Designing a minibinder for the FRG domain of Saliniramus fredricksonii

A tryptophan on a helix near the N-terminus marked the site on the target, the FRG domain from Saliniramus fredricksonii. Around it lay phenylalanines, leucines, an asparagine and a lysine. The binder had 67 residues in three helices, the first two facing the target.

Target sequence: MVSASPTPDDFAKWAEFNGFMLSTSHAGWIFCGQGMRQGLAGCESYGLRPKAGRADCLGLRDYDSSLERLIFETFKRKSVRLVDANDYSDLDWLALAQHHGVPTRLLDWSSNPLVAAWFAVNGGNMDNDCKIFAILVPGIMRNRALTNPFAATHVSYAQTTPSIERVFRQHGVFTIYPDPDRDWDPDAENVPMHRLTIPAANRSFFRRILGKFGLDHQRLMTDIDGIGADLALRYLTDQEVAP

Starting binder sequence: MRRENEELRDLFHRAYEILYKQGDTEGLWKLIDEEEKFTTDFYNNGRDIPDEDADFLKEWLRILRRR

The two are predicted to dock like this:
Amino acid sequence: MVSASPTPDDFAKWAEFNGFMLSTSHAGWIFCGQGMRQGLAGCESYGLRPKAGRADCLGLRDYDSSLERLIFETFKRKSVRLVDANDYSDLDWLALAQHHGVPTRLLDWSSNPLVAAWFAVNGGNMDNDCKIFAILVPGIMRNRALTNPFAATHVSYAQTTPSIERVFRQHGVFTIYPDPDRDWDPDAENVPMHRLTIPAANRSFFRRILGKFGLDHQRLMTDIDGIGADLALRYLTDQEVAP
Amino acid sequence: MRRENEELRDLFHRAYEILYKQGDTEGLWKLIDEEEKFTTDFYNNGRDIPDEDADFLKEWLRILRRR
């Protein structure tokens, strides 16, 4: 595919993203990119909600916490022989499950807004708008330990562990949701938030610029699958592959 | 003179707004090249932008505003 010339709207949206980064330049800001899927129900506008709760807004099934637990425990049992997980906590297992696409009660956050933008514009259906959320989290909250993610009674925070470094090399945190089938309202907890919508039409421009800045699958992923996906994406979007 | 990240983000934001309104595609790509340089230093190395680079952007913005 021949790369289309950027439009004035592409540059305008990039300017808006720079304004978003300006508004969130304080060190306590963390970022989440959501690719937004067009599912069978077409639910494209859910707010801050983990994947375990998204089937409800798609009309596919009601949220079922017992099923979420069963899927998680099944993932652990089927995966124990495939990973060196001798010291994995349930949170470590949940983070690994999240990485492999299991619907969980976690959202991933990065300290780097470019990483969040990358996940937003590379995720979900390319025909849909995508979003970046930014929240301001005090440092003390980022350092709290949480040993049982299913016992949380409030939205909780956990930092990535060295055991999960492959998945979260971007210095991130998780938020853990006691009620995955509800949109989270950070304002109700006095957590400042900004959001940016990136229209579908601007996704390829964002991918191009983020790639130029050094953000690609190989850099954000450290396995052979990441390398293959990056090369395929470059072939489909830019028609140029670095040697 | 050392430059705060917030001031530099403001300069980029303003420069993008001027250039895209003017339809100056060559200027927009030059600005993207400048942003790549400063983004690499900030996010990859954890460093503030050097004063001379910030001064260059301030002067470029001043010229663009008078156009």

All structures and binding changes described here were computed predictions, not observations. Each trial made one or more swaps in the current lead, initially the starting binder, and was compared with it.

In trial 1, histidine 13 to phenylalanine, tyrosine 20 to leucine and leucine 28 to phenylalanine were predicted to make the design bind worse. On binder helix 1, His13 had rested against target Asn18 and Gly19, and Tyr20 against Ala12. On helix 2, Leu28 had met target Phe11. The variant could not be placed reliably, so its contacts offered no explanation, and no single swap could be blamed.

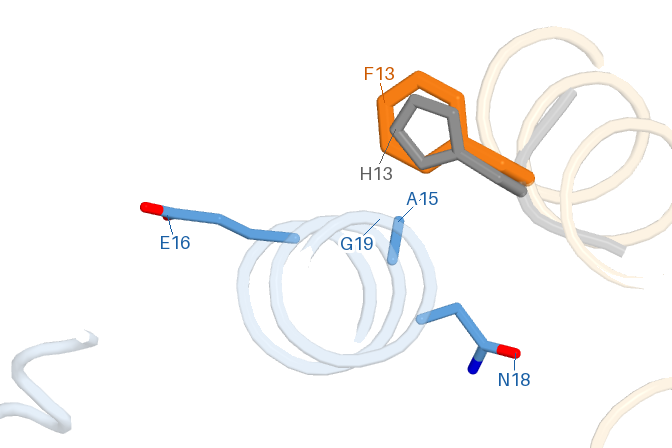
Histidine 13 to phenylalanine, overlaid on the earlier pose, with the old side chain gray, the new one orange, and target Ala15, Glu16, Asn18 and Gly19 blue. In every panel, a dashed line is a polar contact in that particular model; some don't hold up in repeat predictions, and the text doesn't count them.

Trial 2 combined arginine 9 to lysine, tyrosine 16 to leucine and asparagine 44 to glutamine: a worse binder, by prediction. On binder helix 1, Arg9 had hydrogen-bonded to target Asn18 and Tyr16 to target Trp14, while the loop residue Asn44 only grazed target Arg219. The new binding geometry was uncertain. A leucine side chain cannot hydrogen-bond, so losing the link to Trp14 was one plausible cost.

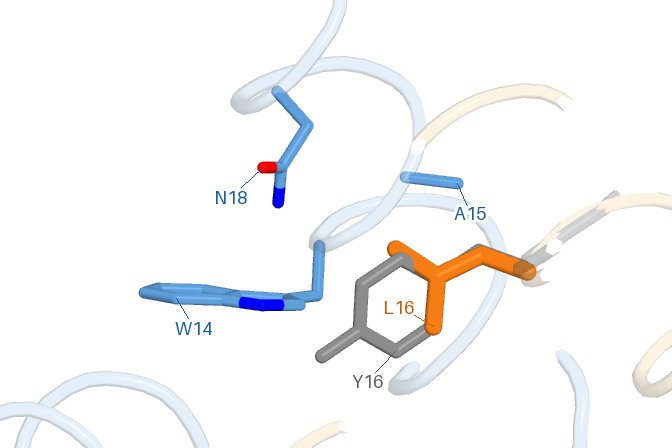
Tyrosine 16 to leucine, beside target Trp14, Ala15 and Asn18.

For trial 3, leucine 28 to phenylalanine alone, the model returned improved binding. The new ring kept leucine's contact with target Phe11 and also reached Trp14, suggesting that a larger, flat side chain fitted this aromatic patch better. Nearby, binder Tyr20 gained target Phe11, and binder Ile32 shifted from Phe11 to Trp14. Binder Trp29 lost target Pro6, and Glu35 its hydrogen bond to target Asn18. This variant became the current lead.

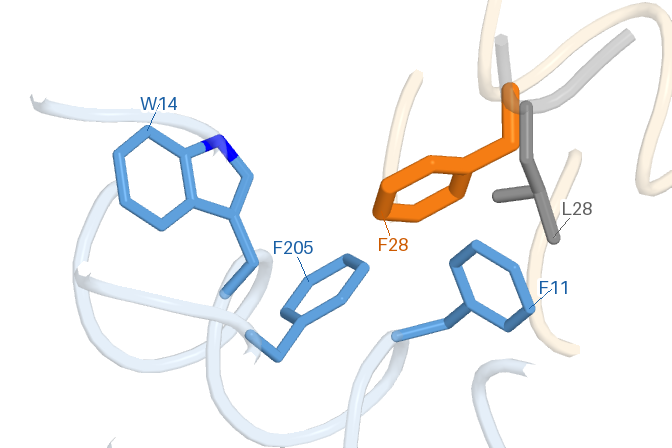
Leucine 28 to phenylalanine, with target Phe11, Trp14 and Phe205.

Trial 4 considered glutamate 6 to arginine and arginine 9 to leucine, which together improved predicted binding. On binder helix 1, Glu6 had only brushed target Leu22 and Ser25, whereas the longer Arg6 lay against Ser25 and His26. Binder Leu9 gave up arginine's hydrogen bond to target Asn18 but stayed on Leu22, probably a good partner for a nonpolar side chain. Their separate contributions were unknown, and both swaps were carried forward.

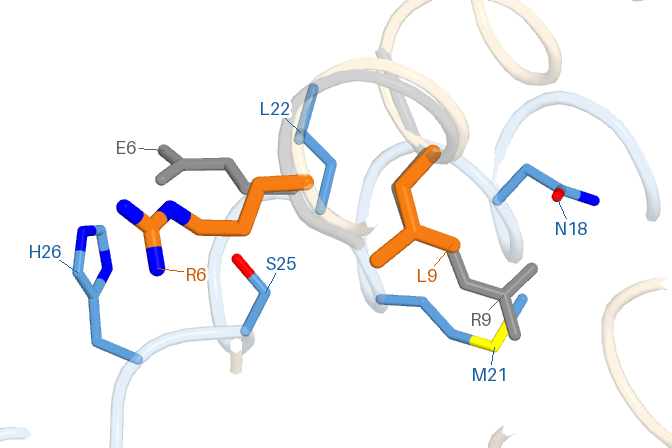
Arginine 9 to leucine and glutamate 6 to arginine, with target Asn18, Met21, Leu22, Ser25 and His26.

Under the swaps of trial 5, histidine 13 to valine, leucine 19 to tyrosine and isoleucine 63 to glutamate, the modelled interface became far weaker. No dependable structure of the complex emerged. Of these binder residues, only His13 had steadily touched the target. Changing Leu19 on helix 1 or putting a charge at position 63 on helix 3 may have disturbed the binder's own fold.

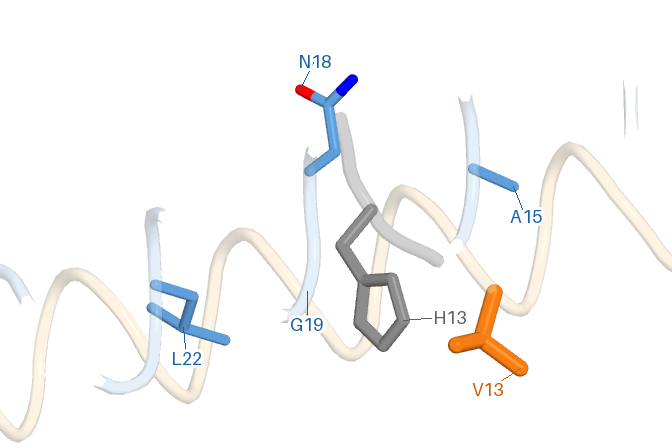
Histidine 13 to valine, overlaid on the earlier pose near target Ala15, Asn18, Gly19 and Leu22.

When trial 6 introduced aspartate 10 to serine, histidine 13 to isoleucine and glutamate 17 to serine into the current lead, predicted binding declined sharply. All three sat on binder helix 1, where Asp10 had touched target Leu22 and Glu17 had skimmed Ala15. The variant's placement was unresolved. Serine favors helices only weakly, so adding two might have loosened this one.

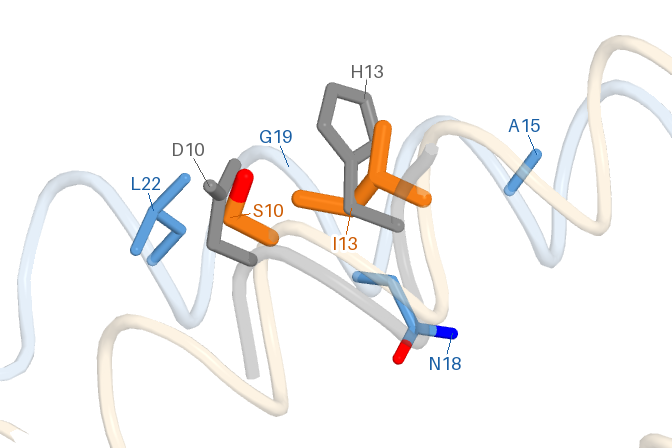
Histidine 13 to isoleucine and aspartate 10 to serine, with target Ala15, Asn18, Gly19 and Leu22.

In trial 7, methionine 1 to threonine, tyrosine 16 to isoleucine and phenylalanine 28 to isoleucine were computed to make the design bind far worse. The binder's terminal Met1 had touched target Ser25, and its Tyr16 and Phe28 had both pressed against target Trp14. Removing these rings from around the tryptophan was a likely cause, though there was no trustworthy pose to confirm it.

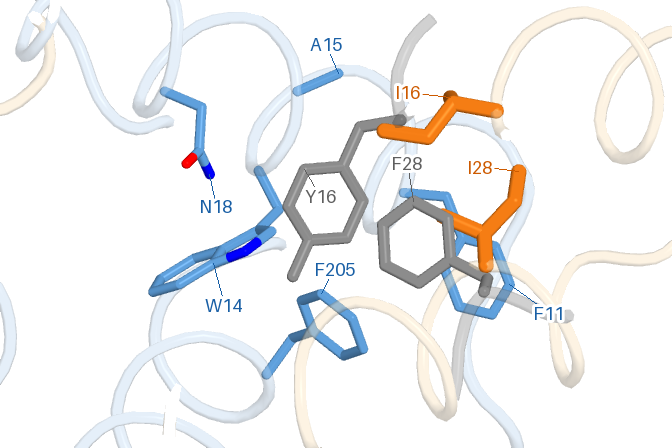
Tyrosine 16 to isoleucine and phenylalanine 28 to isoleucine, overlaid on the earlier pose with target Phe11, Trp14, Ala15, Asn18 and Phe205.

Trial 8 was tyrosine 43 to methionine: essentially no change in predicted binding. At the end of binder helix 2, Tyr43 had covered target Met21, Asn112, Pro113 and Leu114, while Met43 scarcely reached Asn112. That packing apparently contributed little. The current lead kept its tyrosine.

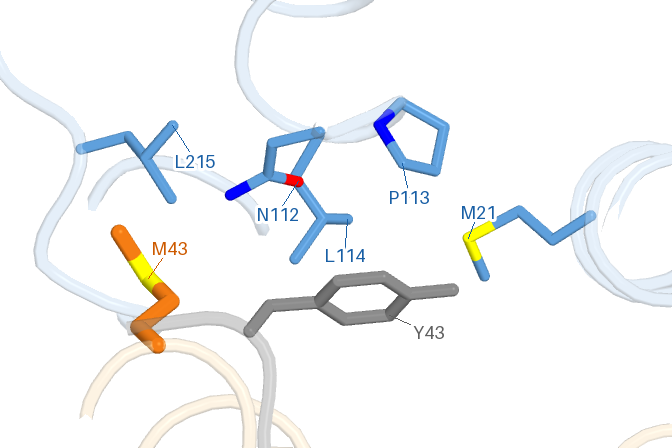
Tyrosine 43 to methionine, with target Met21, Asn112, Pro113, Leu114 and Leu215.

For trial 9, histidine 13 to valine, threonine 25 to tyrosine and phenylalanine 38 to histidine, the model gave improved binding. Binder Val13 retained target Asn18 and Gly19 and added Leu22. On helix 2, Tyr25 spanned target Pro8 and Phe11, where threonine had reached only Phe11, and position 38 made no steady contact before or after. Binder Tyr20 also gained target Pro8, and Phe28 gained target Ala15. Broader nonpolar packing may have explained the gain, and all three swaps entered the current lead. Valine's presence here suggested that its companions had caused the trouble in trial 5.

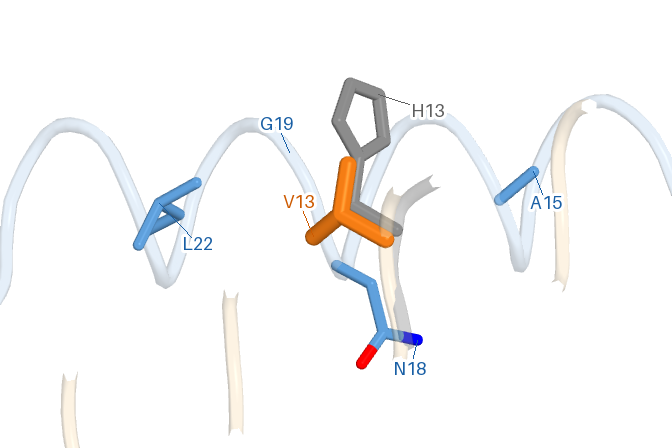
Histidine 13 to valine, with target Ala15, Asn18, Gly19 and Leu22.

Trial 10 considered glutamate 36 to isoleucine, which worsened computed binding. On binder helix 2, Ile36 still lay against target Lys212 and Phe213 but could not form glutamate's salt bridge to Lys212. Other contacts shifted too: binder Tyr43 and Asn44 gained hydrogen bonds, while Val13, Ile32 and Thr39 lost some packing. The simplest inference was that the negative charge mattered beside this lysine.

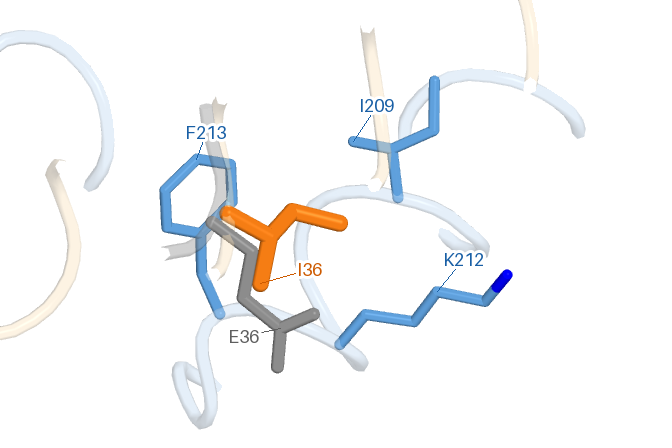
Glutamate 36 to isoleucine, with target Ile209, Lys212 and Phe213.

Under threonine 39 to phenylalanine and phenylalanine 42 to tyrosine, in trial 11, the predicted interface became much weaker. On binder helix 2, Thr39 had sat against target Leu114 and Phe213, and Phe42 had no lasting target contact. No reliable arrangement was found for the variant. Either crowding at position 39 or a poorly accommodated hydroxyl at 42 was conceivable.

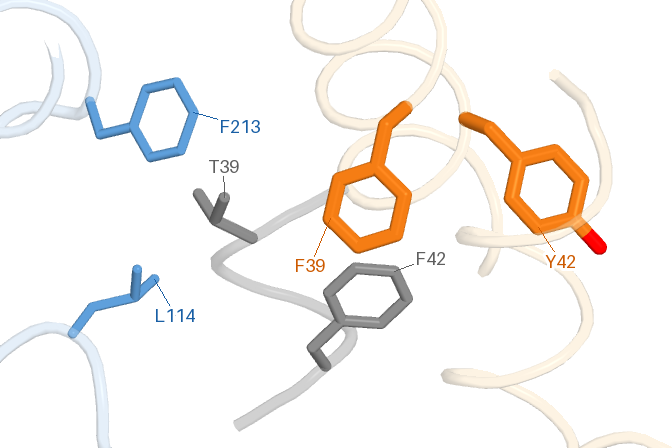
Threonine 39 to phenylalanine and phenylalanine 42 to tyrosine, overlaid on the earlier pose with target Leu114 and Phe213.

When trial 12 introduced tyrosine 20 to leucine, threonine 39 to phenylalanine and alanine 54 to leucine, modelled binding declined. Binder Leu20 held target Phe11 and Ala12 but lost Pro8. Phe39 kept none of threonine's steady contacts, and binder Ile32 lost target Phe213. Position 54, on helix 3, stayed out of the interface. Thinner packing around Phe213 may have contributed.

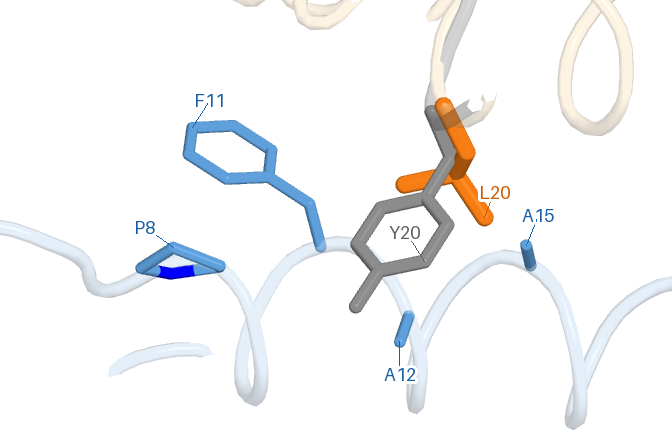
Tyrosine 20 to leucine, with target Pro8, Phe11, Ala12 and Ala15.

In trial 13, aspartate 10 to alanine, threonine 39 to phenylalanine and phenylalanine 42 to tyrosine were predicted to make the design bind far worse. The new contacts could not be established. Shortening binder Asp10, which had rested on target Leu22, did not rescue the pair of swaps from trial 11.

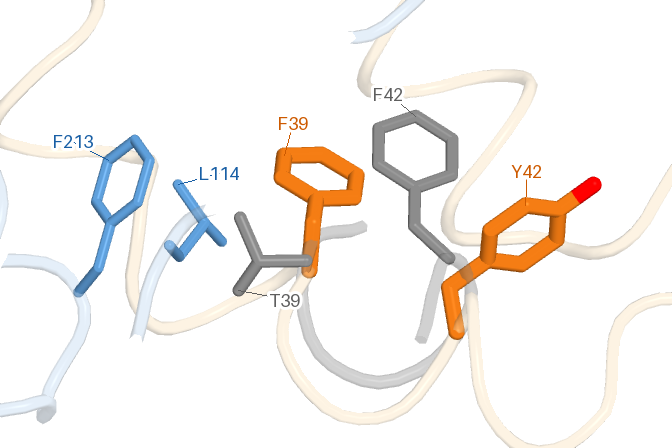
Threonine 39 to phenylalanine and phenylalanine 42 to tyrosine, laid onto the earlier pose beside target Leu114 and Phe213.

Trial 14 paired tyrosine 20 to leucine with glycine 46 to glutamate: about the same expected binding. Binder Leu20 traded target Pro8 for Ala15 while keeping Phe11 and Ala12, and loop position 46 had no steady contact in either form. Leucine seemed an adequate substitute on this nonpolar surface, but the current lead was unchanged.

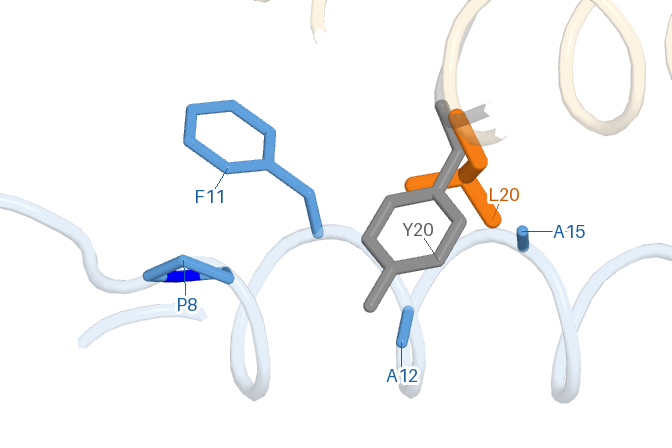
Tyrosine 20 to leucine, near target Pro8, Phe11, Ala12 and Ala15.

For trial 15, tyrosine 20 to leucine, threonine 39 to phenylalanine and aspartate 41 to alanine, the model returned roughly unaltered binding. Binder Leu20 again met target Phe11 and Ala12, and position 41 on helix 2 remained outside the interface. This time binder Phe39 settled against target Met21, Leu114 and Phe213. A ring could therefore fit there, which shifted suspicion toward binder Tyr42 in trials 11 and 13 and Leu54 in trial 12, alone or combined with Phe39. None of the swaps was kept.

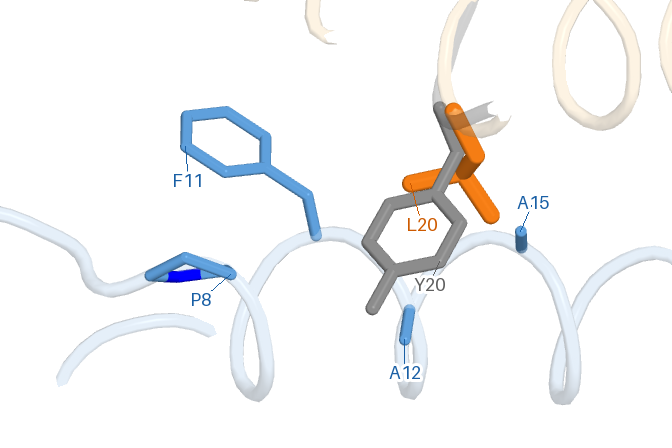
Tyrosine 20 to leucine, alongside target Pro8, Phe11, Ala12 and Ala15.

Trial 16 considered leucine 9 to glycine and valine 13 to glycine, which greatly worsened predicted binding. In the current lead, Leu9 lay on target Met21 and Leu22, and Val13 on target Asn18, Gly19 and Leu22. The variant had no well-defined pose. The glycines probably both removed that packing and made binder helix 1 more flexible.

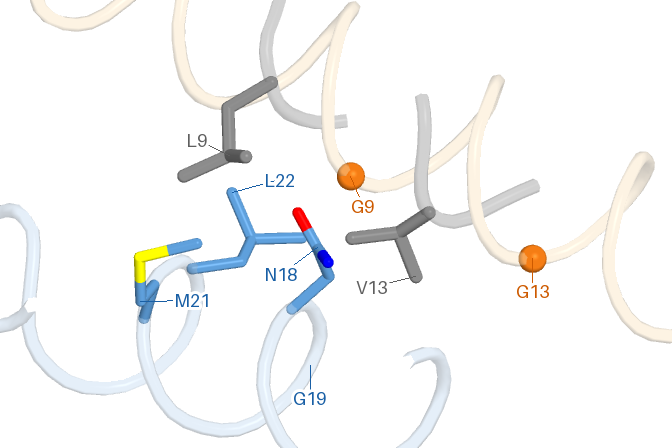
Valine 13 to glycine and leucine 9 to glycine, overlaid on the earlier pose with target Asn18, Gly19, Met21 and Leu22.

The best design was the one from trial 9, carrying Arg6, Leu9, Val13, Tyr25, Phe28 and His38. It was predicted to bind far better than the start, with a confidently modelled interface.

Final binder sequence: MRRENRELLDLFVRAYEILYKQGDYEGFWKLIDEEEKHTTDFYNNGRDIPDEDADFLKEWLRILRRR

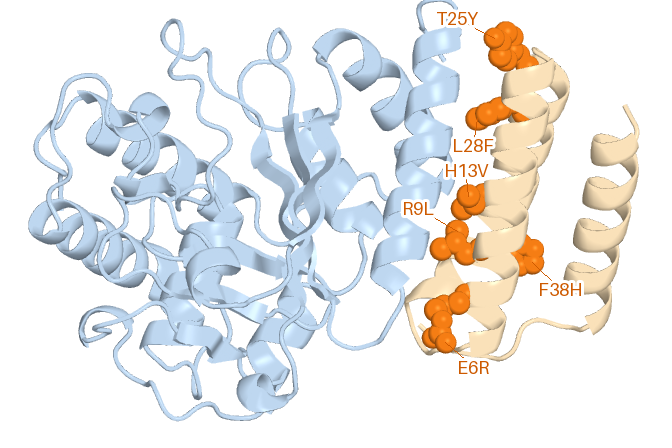
The whole final complex, with the target pale blue, the binder pale orange and the side chains that differ from the start as orange spheres.

Overall, the predictions favored aromatic packing around target Phe11 and Trp14. The clearest evidence was for phenylalanine at binder position 28, which helped as a single swap. Binder Tyr16, Tyr25, Trp29 and Ile32 filled out that patch, with Tyr16 and Glu35 hydrogen-bonding to Trp14, though none of these was tested alone. Toward target Leu22, the favored design had aliphatic side chains at binder positions 9 and 13, with a long arginine at 6 reaching target Ser25 and His26. Beside target Lys212, the predictions preferred an acidic residue at binder position 36, which shared the lysine with binder Asp33.

Binder positions 20 and 43 were more tolerant, accepting leucine and methionine respectively, and position 39 accepted phenylalanine in one setting without benefit. The predictions argued against removing the charge at 36, putting glycines at 9 and 13, and combinations that replaced the rings at 16 and 28. They also suggested caution at binder positions 19, 42, 54 and 63, where swaps accompanied weaker predicted binding even though the original residues made no steady contact with the target.